# Shaping a minibinder against ArsN2

The binder covers a surface of ArsN2, an arsenic resistance N-acetyltransferase from *Nitrogeniibacter aestuarii*, where loops and helices border a patch of nonpolar strand residues. The starting design, an 88-residue minibinder, lays its third helix across this patch. Every structure and outcome here is a computer prediction, not a laboratory measurement.

Target sequence: MTTRRISALANLDEACRMLAAEGLPTEDLTGANPPAMFGLFEGEALVGAVGLEAHPPFGLLRSLVVASDHRGRGLAQALIQFIEREAAQAGIRRIYLLTTSAQGFFESVGYCVSLRETAPAAITRTAQFAGLCPASATLMMRAVD

Starting binder, and first lead: NRLQRLLNRLSELVEKLAERGPSESDFAAAFRVAEEFLREARRERRRARRRGRDSRREDARIAQYYSLYRLHAAALEALYRRYLRRRQ

In silico complex, binder last:
Amino acid sequence: MTTRRISALANLDEACRMLAAEGLPTEDLTGANPPAMFGLFEGEALVGAVGLEAHPPFGLLRSLVVASDHRGRGLAQALIQFIEREAAQAGIRRIYLLTTSAQGFFESVGYCVSLRETAPAAITRTAQFAGLCPASATLMMRAVD
Amino acid sequence: NRLQRLLNRLSELVEKLAERGPSESDFAAAFRVAEEFLREARRERRRARRRGRDSRREDARIAQYYSLYRLHAAALEALYRRYLRRRQ
């Protein structure tokens, strides 16, 4: 019987390969101040990942990926729900993200487009906001409680 | 590895604090584990540097453990602030 579980990642090699295959940034994941990274496993196989940069009361959701052969099964939503629970526990009241291509998906799971000028300094100073994501990326936000 | 075991223990203690009516001693136990993590992380960083080799991979692993630590420490602080407010 294959069990589904989400747990913290210390070895990021497989998650980085999965992210790179989708053209997502990986360069700061092995740097000095990475996000906290979590993996979704079926048995011992990593099938998805997500990261959280905690800047209470704010958080940045990033590095969300699901293995291409496991899509359409609600796994991305499960990873997002997990991050929202972890964020709320850590005193995060608002989660931000930047996306170029998945706005509709994030809207379907409760995120709204947010104006960049309304973003708090803790978010605008992140590497994602300052340079790793294109300036054309859409800022989205959800309140969590 | 010792950093991972300390992180697992801290996570477990934070979850228990969130689920029940915790005591001051429950918080003290969680804070002690948090402090031990920081001491162990500093020790491991010093050991890597003393070897006189490229320590980049080990530095990255310690940084990931530290990012997870910060998330749990933030949760612990939020829970403790709530606990103190309820006692007023």

## Helix 3 and the flanking helix 1

Following A63E/S67N/L68R/A75E, how does predicted binding compare with the starting design's? It is far worse. These helix 3 positions originally meet target residues including P34, F38 and A90, and the candidate cannot be placed reliably. New charges against nonpolar surface are a plausible cause, though no single mutation can be blamed.

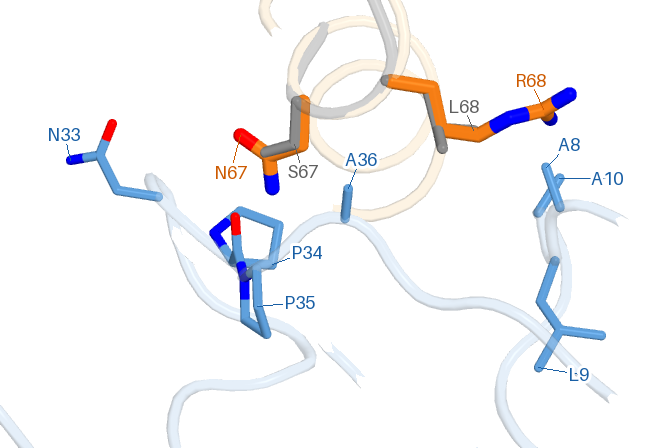
L68R and S67N overlaid on the earlier pose near target A8, P34 and A36, with old side chains gray, new ones orange and target residues blue. The close-ups each come from a single predicted structure, whose polar contacts are dashed; a bond that most other predictions lack is treated as absent in the text.

Is predicted binding worse or better with A18Y? Worse. Binder A18, on helix 1, only grazes target Q89. With tyrosine there the binder's placement becomes uncertain, and the contacts do not explain why.

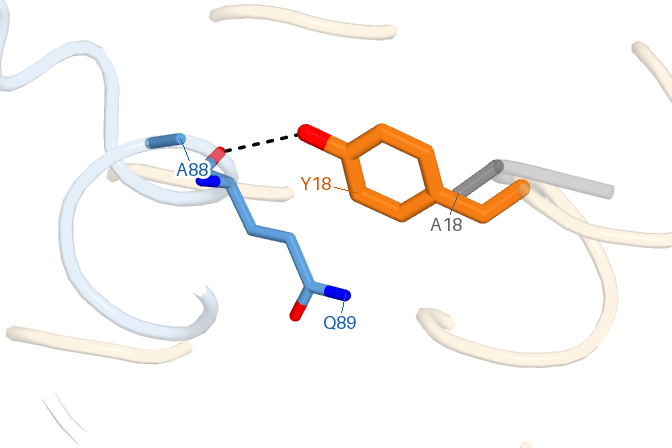
A18Y beside target A88 and Q89.

Is the A18D/Q64K/L68A/L71F candidate expected to bind less or more avidly than the current lead? About equally, so the lead stays. Binder Q64 loses its hydrogen bond to the backbone of target L9, and positions 68 and 71 leave target F38. No mutated residue keeps a steady contact, but the binder sits differently, so the tie says little about what the original arrangement tolerates.

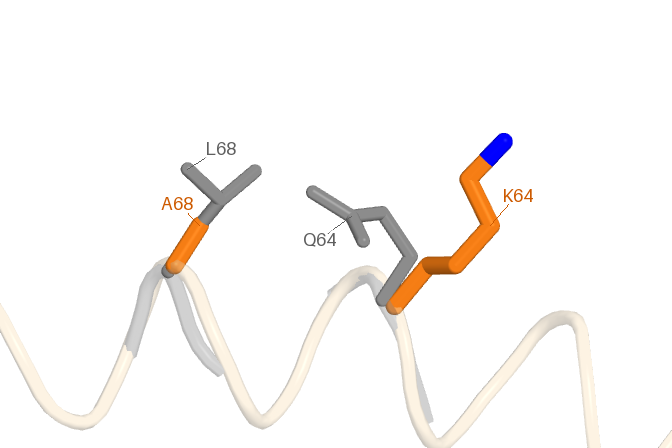
Q64K and L68A with the old binder overlaid on the new pose and no target residue close enough to draw.

## The middle of helix 3

In which direction does L68E move predicted binding? Sharply downward. Binder L68 rests against target A8, A36 and F38, whereas the glutamate candidate finds no dependable position. Burying a carboxylate here probably strips away its water without supplying a partner.

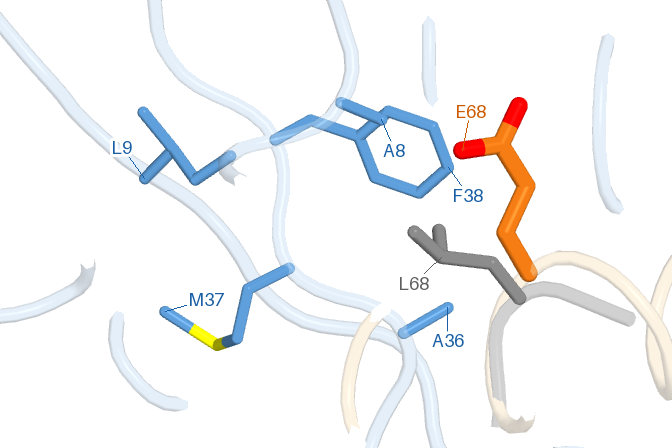
L68E beside target A8, A36 and F38.

Does A63F compromise or help modelled recognition of the target? It compromises it severely. Binder A63 fits against target loop residues A32 and P34, and with phenylalanine no clear arrangement emerges. A space that suits a methyl group may be too tight for a ring.

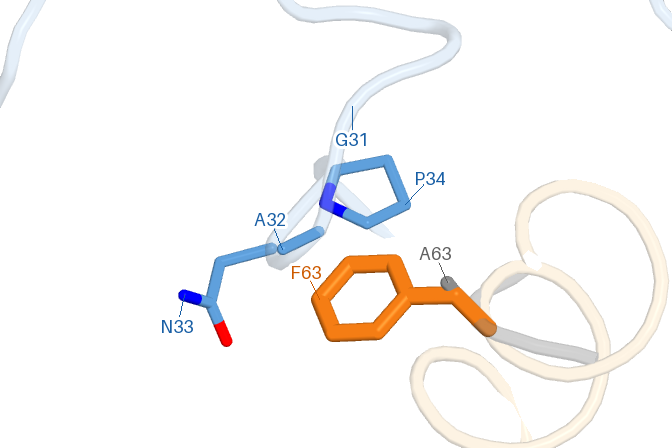
A63F overlaid on the earlier pose near target A32 and P34.

Up, down or flat: where does L68R send predicted binding? Far down. Leucine's contacts with target A8, A36 and F38 give way to an unresolved interface. Since either charge does badly, this patch appears to want a nonpolar partner.

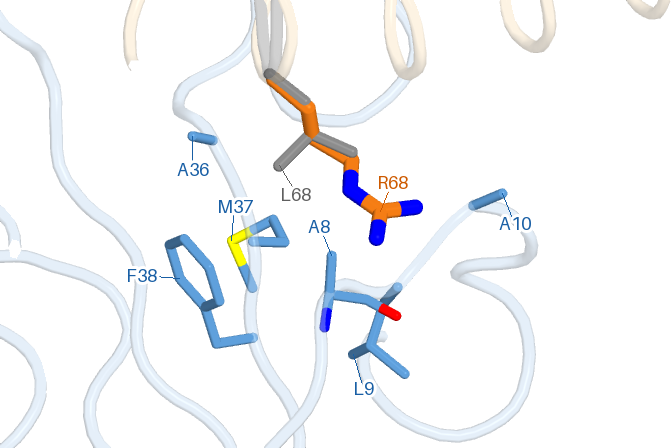
L68R overlaid on the earlier pose near target A8, A36 and F38.

How does the L71W candidate compare with the current lead? It is predicted to bind far worse. Binder L71 nestles against target strand residues F38 and L52, while the tryptophan candidate has no trustworthy placement. Both side chains are hydrophobic, so bulk or shape is the likelier problem.

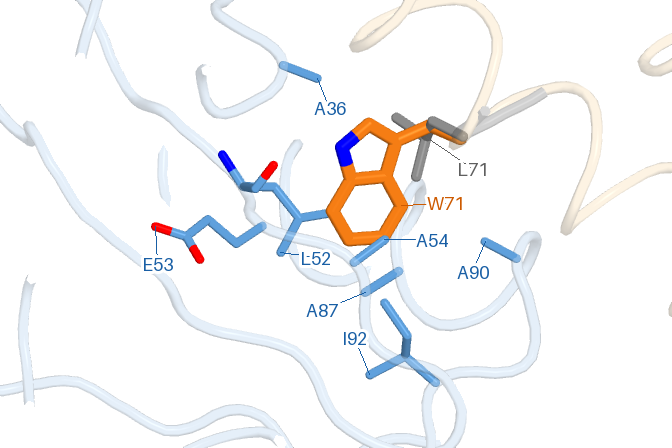
L71W overlaid on the earlier pose near target A36, L52 and A54.

Is computed binding worse or better with L68I/L71E/A74T/A75D? Much worse. The original residues cover the target from A8 and F38 across to Q89 and A90, and the candidate's position is uncertain. An acid replacing leucine beside target F38 and L52 is one suspect among several.

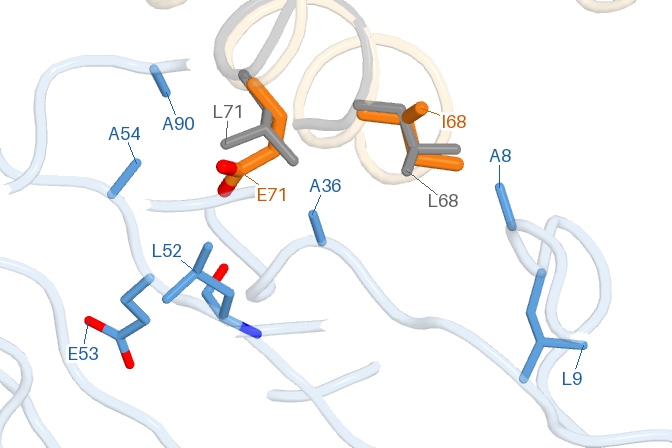
L68I and L71E overlaid on the earlier pose near target A8, A36 and L52.

## Helix 3 toward the target's helix

Is the H72R candidate expected to bind less or more avidly? More avidly, and it becomes the current lead. Binder H72 only brushes target E86, but arginine, longer and reliably positive, forms a salt bridge with it, which probably explains the gain. Elsewhere, binder Q64 gains a hydrogen bond to the backbone of target M37, while binder S67 and A75 lose packing against target P34 and A90, respectively.

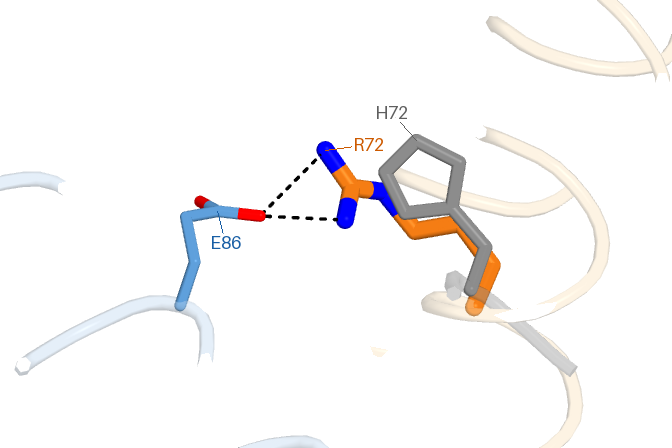
H72R beside target E86.

Which way does predicted binding go with R57Y/A63V/S67I/A75F? Steeply downward. In the lead, binder R57 pairs with target D13 and binder S67 hydrogen-bonds to the backbone of target P34. The candidate cannot be positioned with confidence. Losing the charge could contribute, as could enlarging three small interface residues.

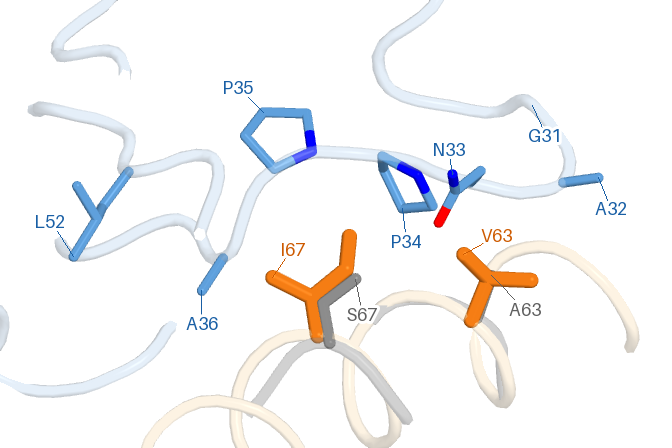
S67I and A63V overlaid on the earlier pose near target A32, P34 and A36.

Does A75S compromise or help modelled recognition? Neither; it is about the same, and alanine stays. Both side chains lie against target Q89, suggesting that a small hydroxyl fits here but adds little.

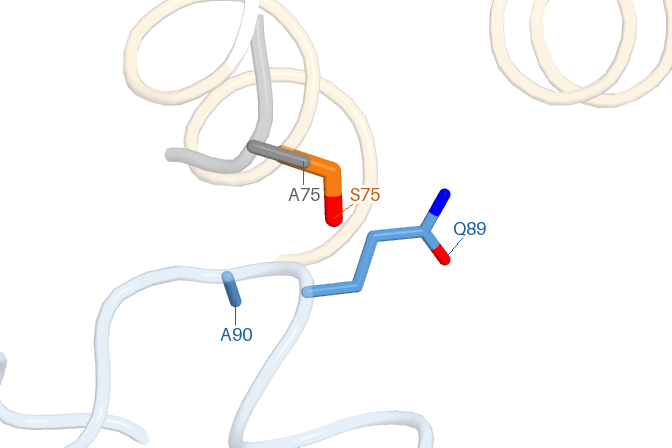
A75S beside target Q89 and A90.

Is predicted binding up, down or flat with L71V? Down. Leucine sits firmly against target F38 and L52, whereas the shorter valine only skims L52 and its neighbors. Taken with the tryptophan result, this suggests that the lead's pose needs reach here without excess bulk.

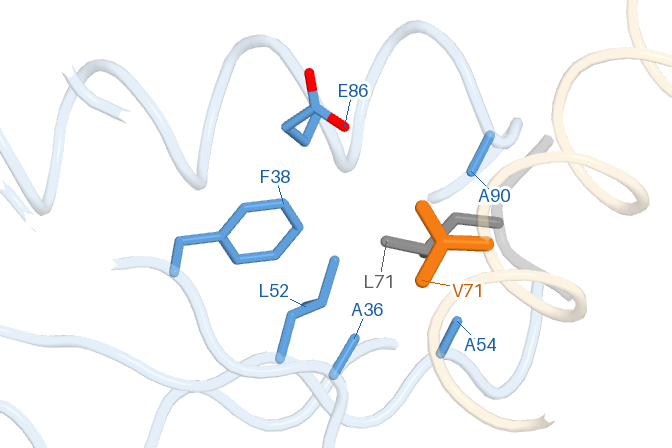
L71V among target F38, L52, A54 and A90.

Following A74Y, how does the candidate compare with the current lead? It is predicted to bind better, and A74Y is carried forward with H72R. Alanine reaches only target A90, while tyrosine keeps that contact and extends to target A54 and P56. Its ring seems to cover nonpolar surface that the methyl group leaves open.

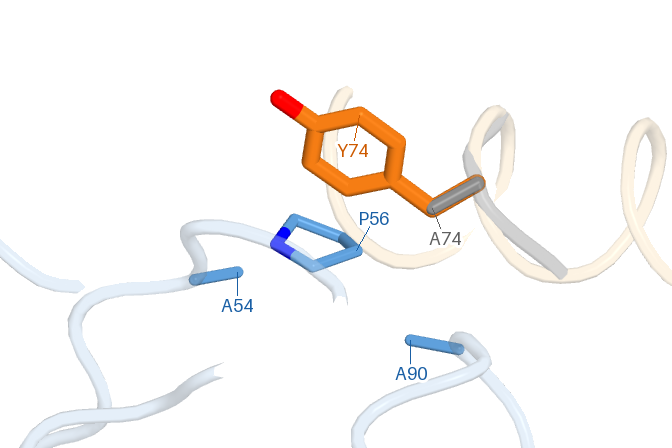
A74Y beside target A54, P56 and A90.

## Across helices 1 and 3

Is predicted binding worse or better with A18Y/A48L/S67A/A78H? Better, and all four join the current lead. Binder Y18 now leans on target R85 and Q89, and its helix 1 neighbors E15 and E19 gain salt bridges to R85. Binder H78 meets target A90 and G91, where alanine only grazed Q89. Binder A67 gives up serine's hydrogen bond but stays against target A36, and binder L48, on helix 2, makes no lasting contact.

A broader interface may explain the gain, but no mutation can claim it. A18Y alone is unfavorable in the starting design, so its effect may depend on its company.

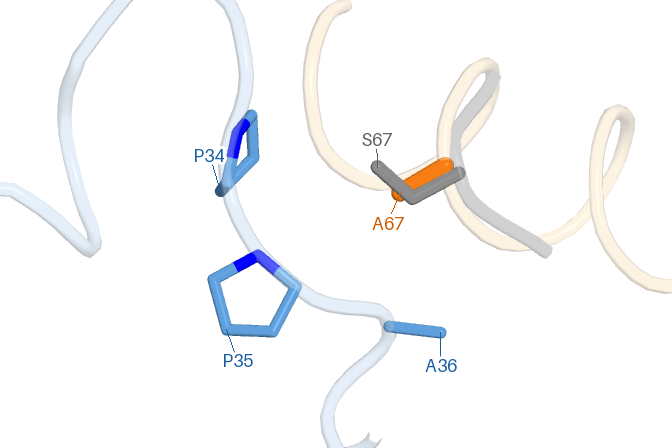
S67A beside target P34, P35 and A36.

Is the E19Y/A60S/Q64W/Y65K candidate expected to bind less or more avidly? Far less avidly. In the lead, binder E19 pairs with target R85, binder A60 and Y65 touch target T30 and A10, and binder Q64 hydrogen-bonds to the target backbone at P35 and M37. No reliable placement remains, perhaps because aromatic rings cannot reproduce those polar links.

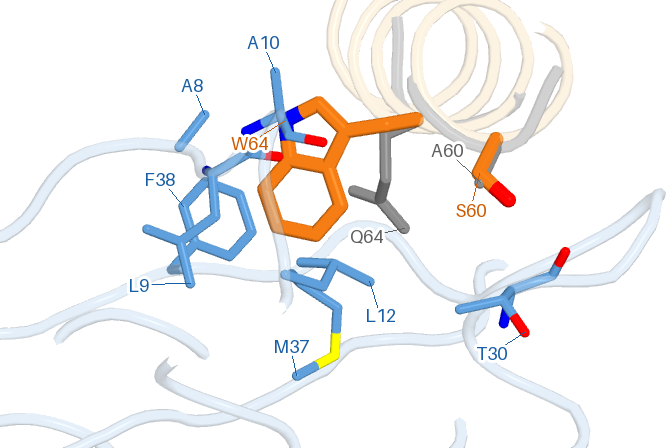
Q64W and A60S overlaid on the earlier pose near target L12, T30 and M37.

In which direction does E15K/Y18F/E19D/L68R shift computed binding? Strongly downward. Binder K15 reverses a charge and D19 shortens a reach, and neither pairs with target R85. Binder F18 retains only target Q89, and binder R68 only target A8. Binder L71 also leaves target F38, so the damage is probably shared between both helices.

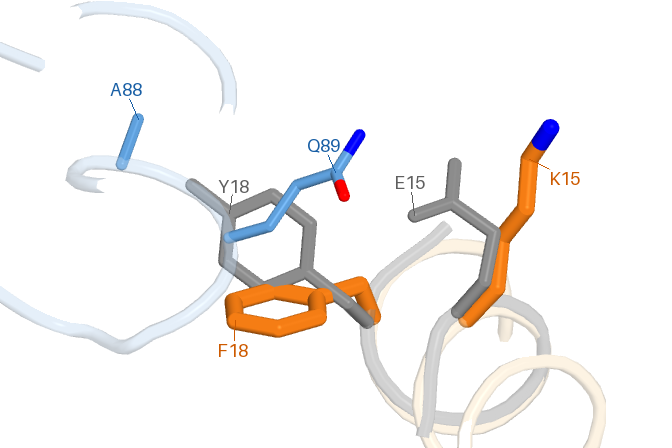
Y18F and E15K near target A88 and Q89, with the old binder overlaid on the new pose.

Does E15D/Q64T/L68I/Y74D compromise or help modelled recognition? It compromises it badly. The salt bridges to target R85 disappear, and binder T64 lacks glutamine's backbone hydrogen bonds. Binder I68 misses target F38, and binder D74 misses target A54 and P56. Three of these mutations keep their chemical class, hinting that length and branching matter, although their effects cannot be separated from that of Y74D.

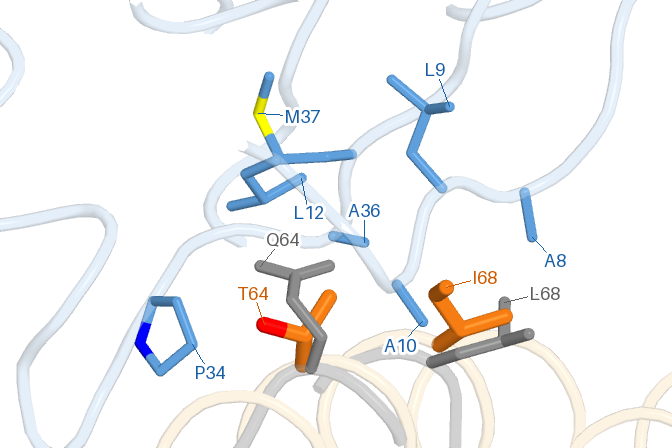
Q64T and L68I near target A8, A10, A36 and M37.

## The whole interface

The best design carries A18Y/A48L/S67A/H72R/A74Y/A78H. It is predicted to bind far better than the start, with a confidently modelled interface.

Final sequence: NRLQRLLNRLSELVEKLYERGPSESDFAAAFRVAEEFLREARRERRRLRRRGRDSRREDARIAQYYALYRLRAYALEHLYRRYLRRRQ

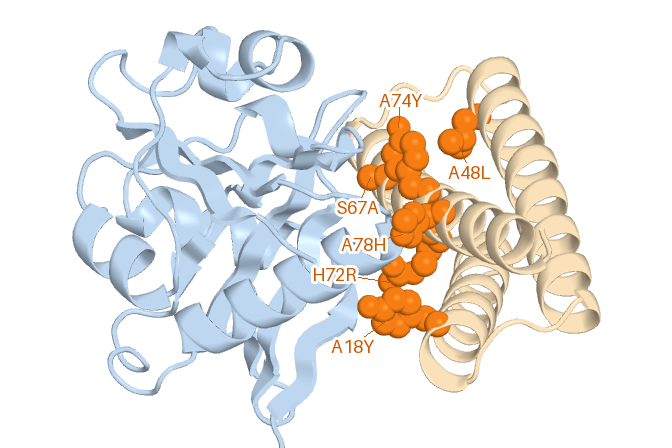
The final complex, with the target pale blue, the binder pale orange and mutated side chains as orange spheres.

What does this target want from a binder? The predictions favor leucines at binder positions 68 and 71, over target A8, F38 and L52, and a glutamine at 64 that reaches the target backbone. They also favor small residues at binder position 63 and, less certainly, at 67 and 75.

Around that center, the individually supported gains are binder R72, pairing with target E86, and binder Y74, covering target A54, P56 and A90. The preferred design also sets binder E15, Y18 and E19 against target R85, binder R57 against target D13, and binder H78 against target A90 and G91, though support for these comes from combined mutations.

In this pose, the predictions argue against either charge at binder position 68, tryptophan or valine at 71, and phenylalanine at 63. They also advise caution in shortening side chains that reach for salt bridges or hydrogen bonds.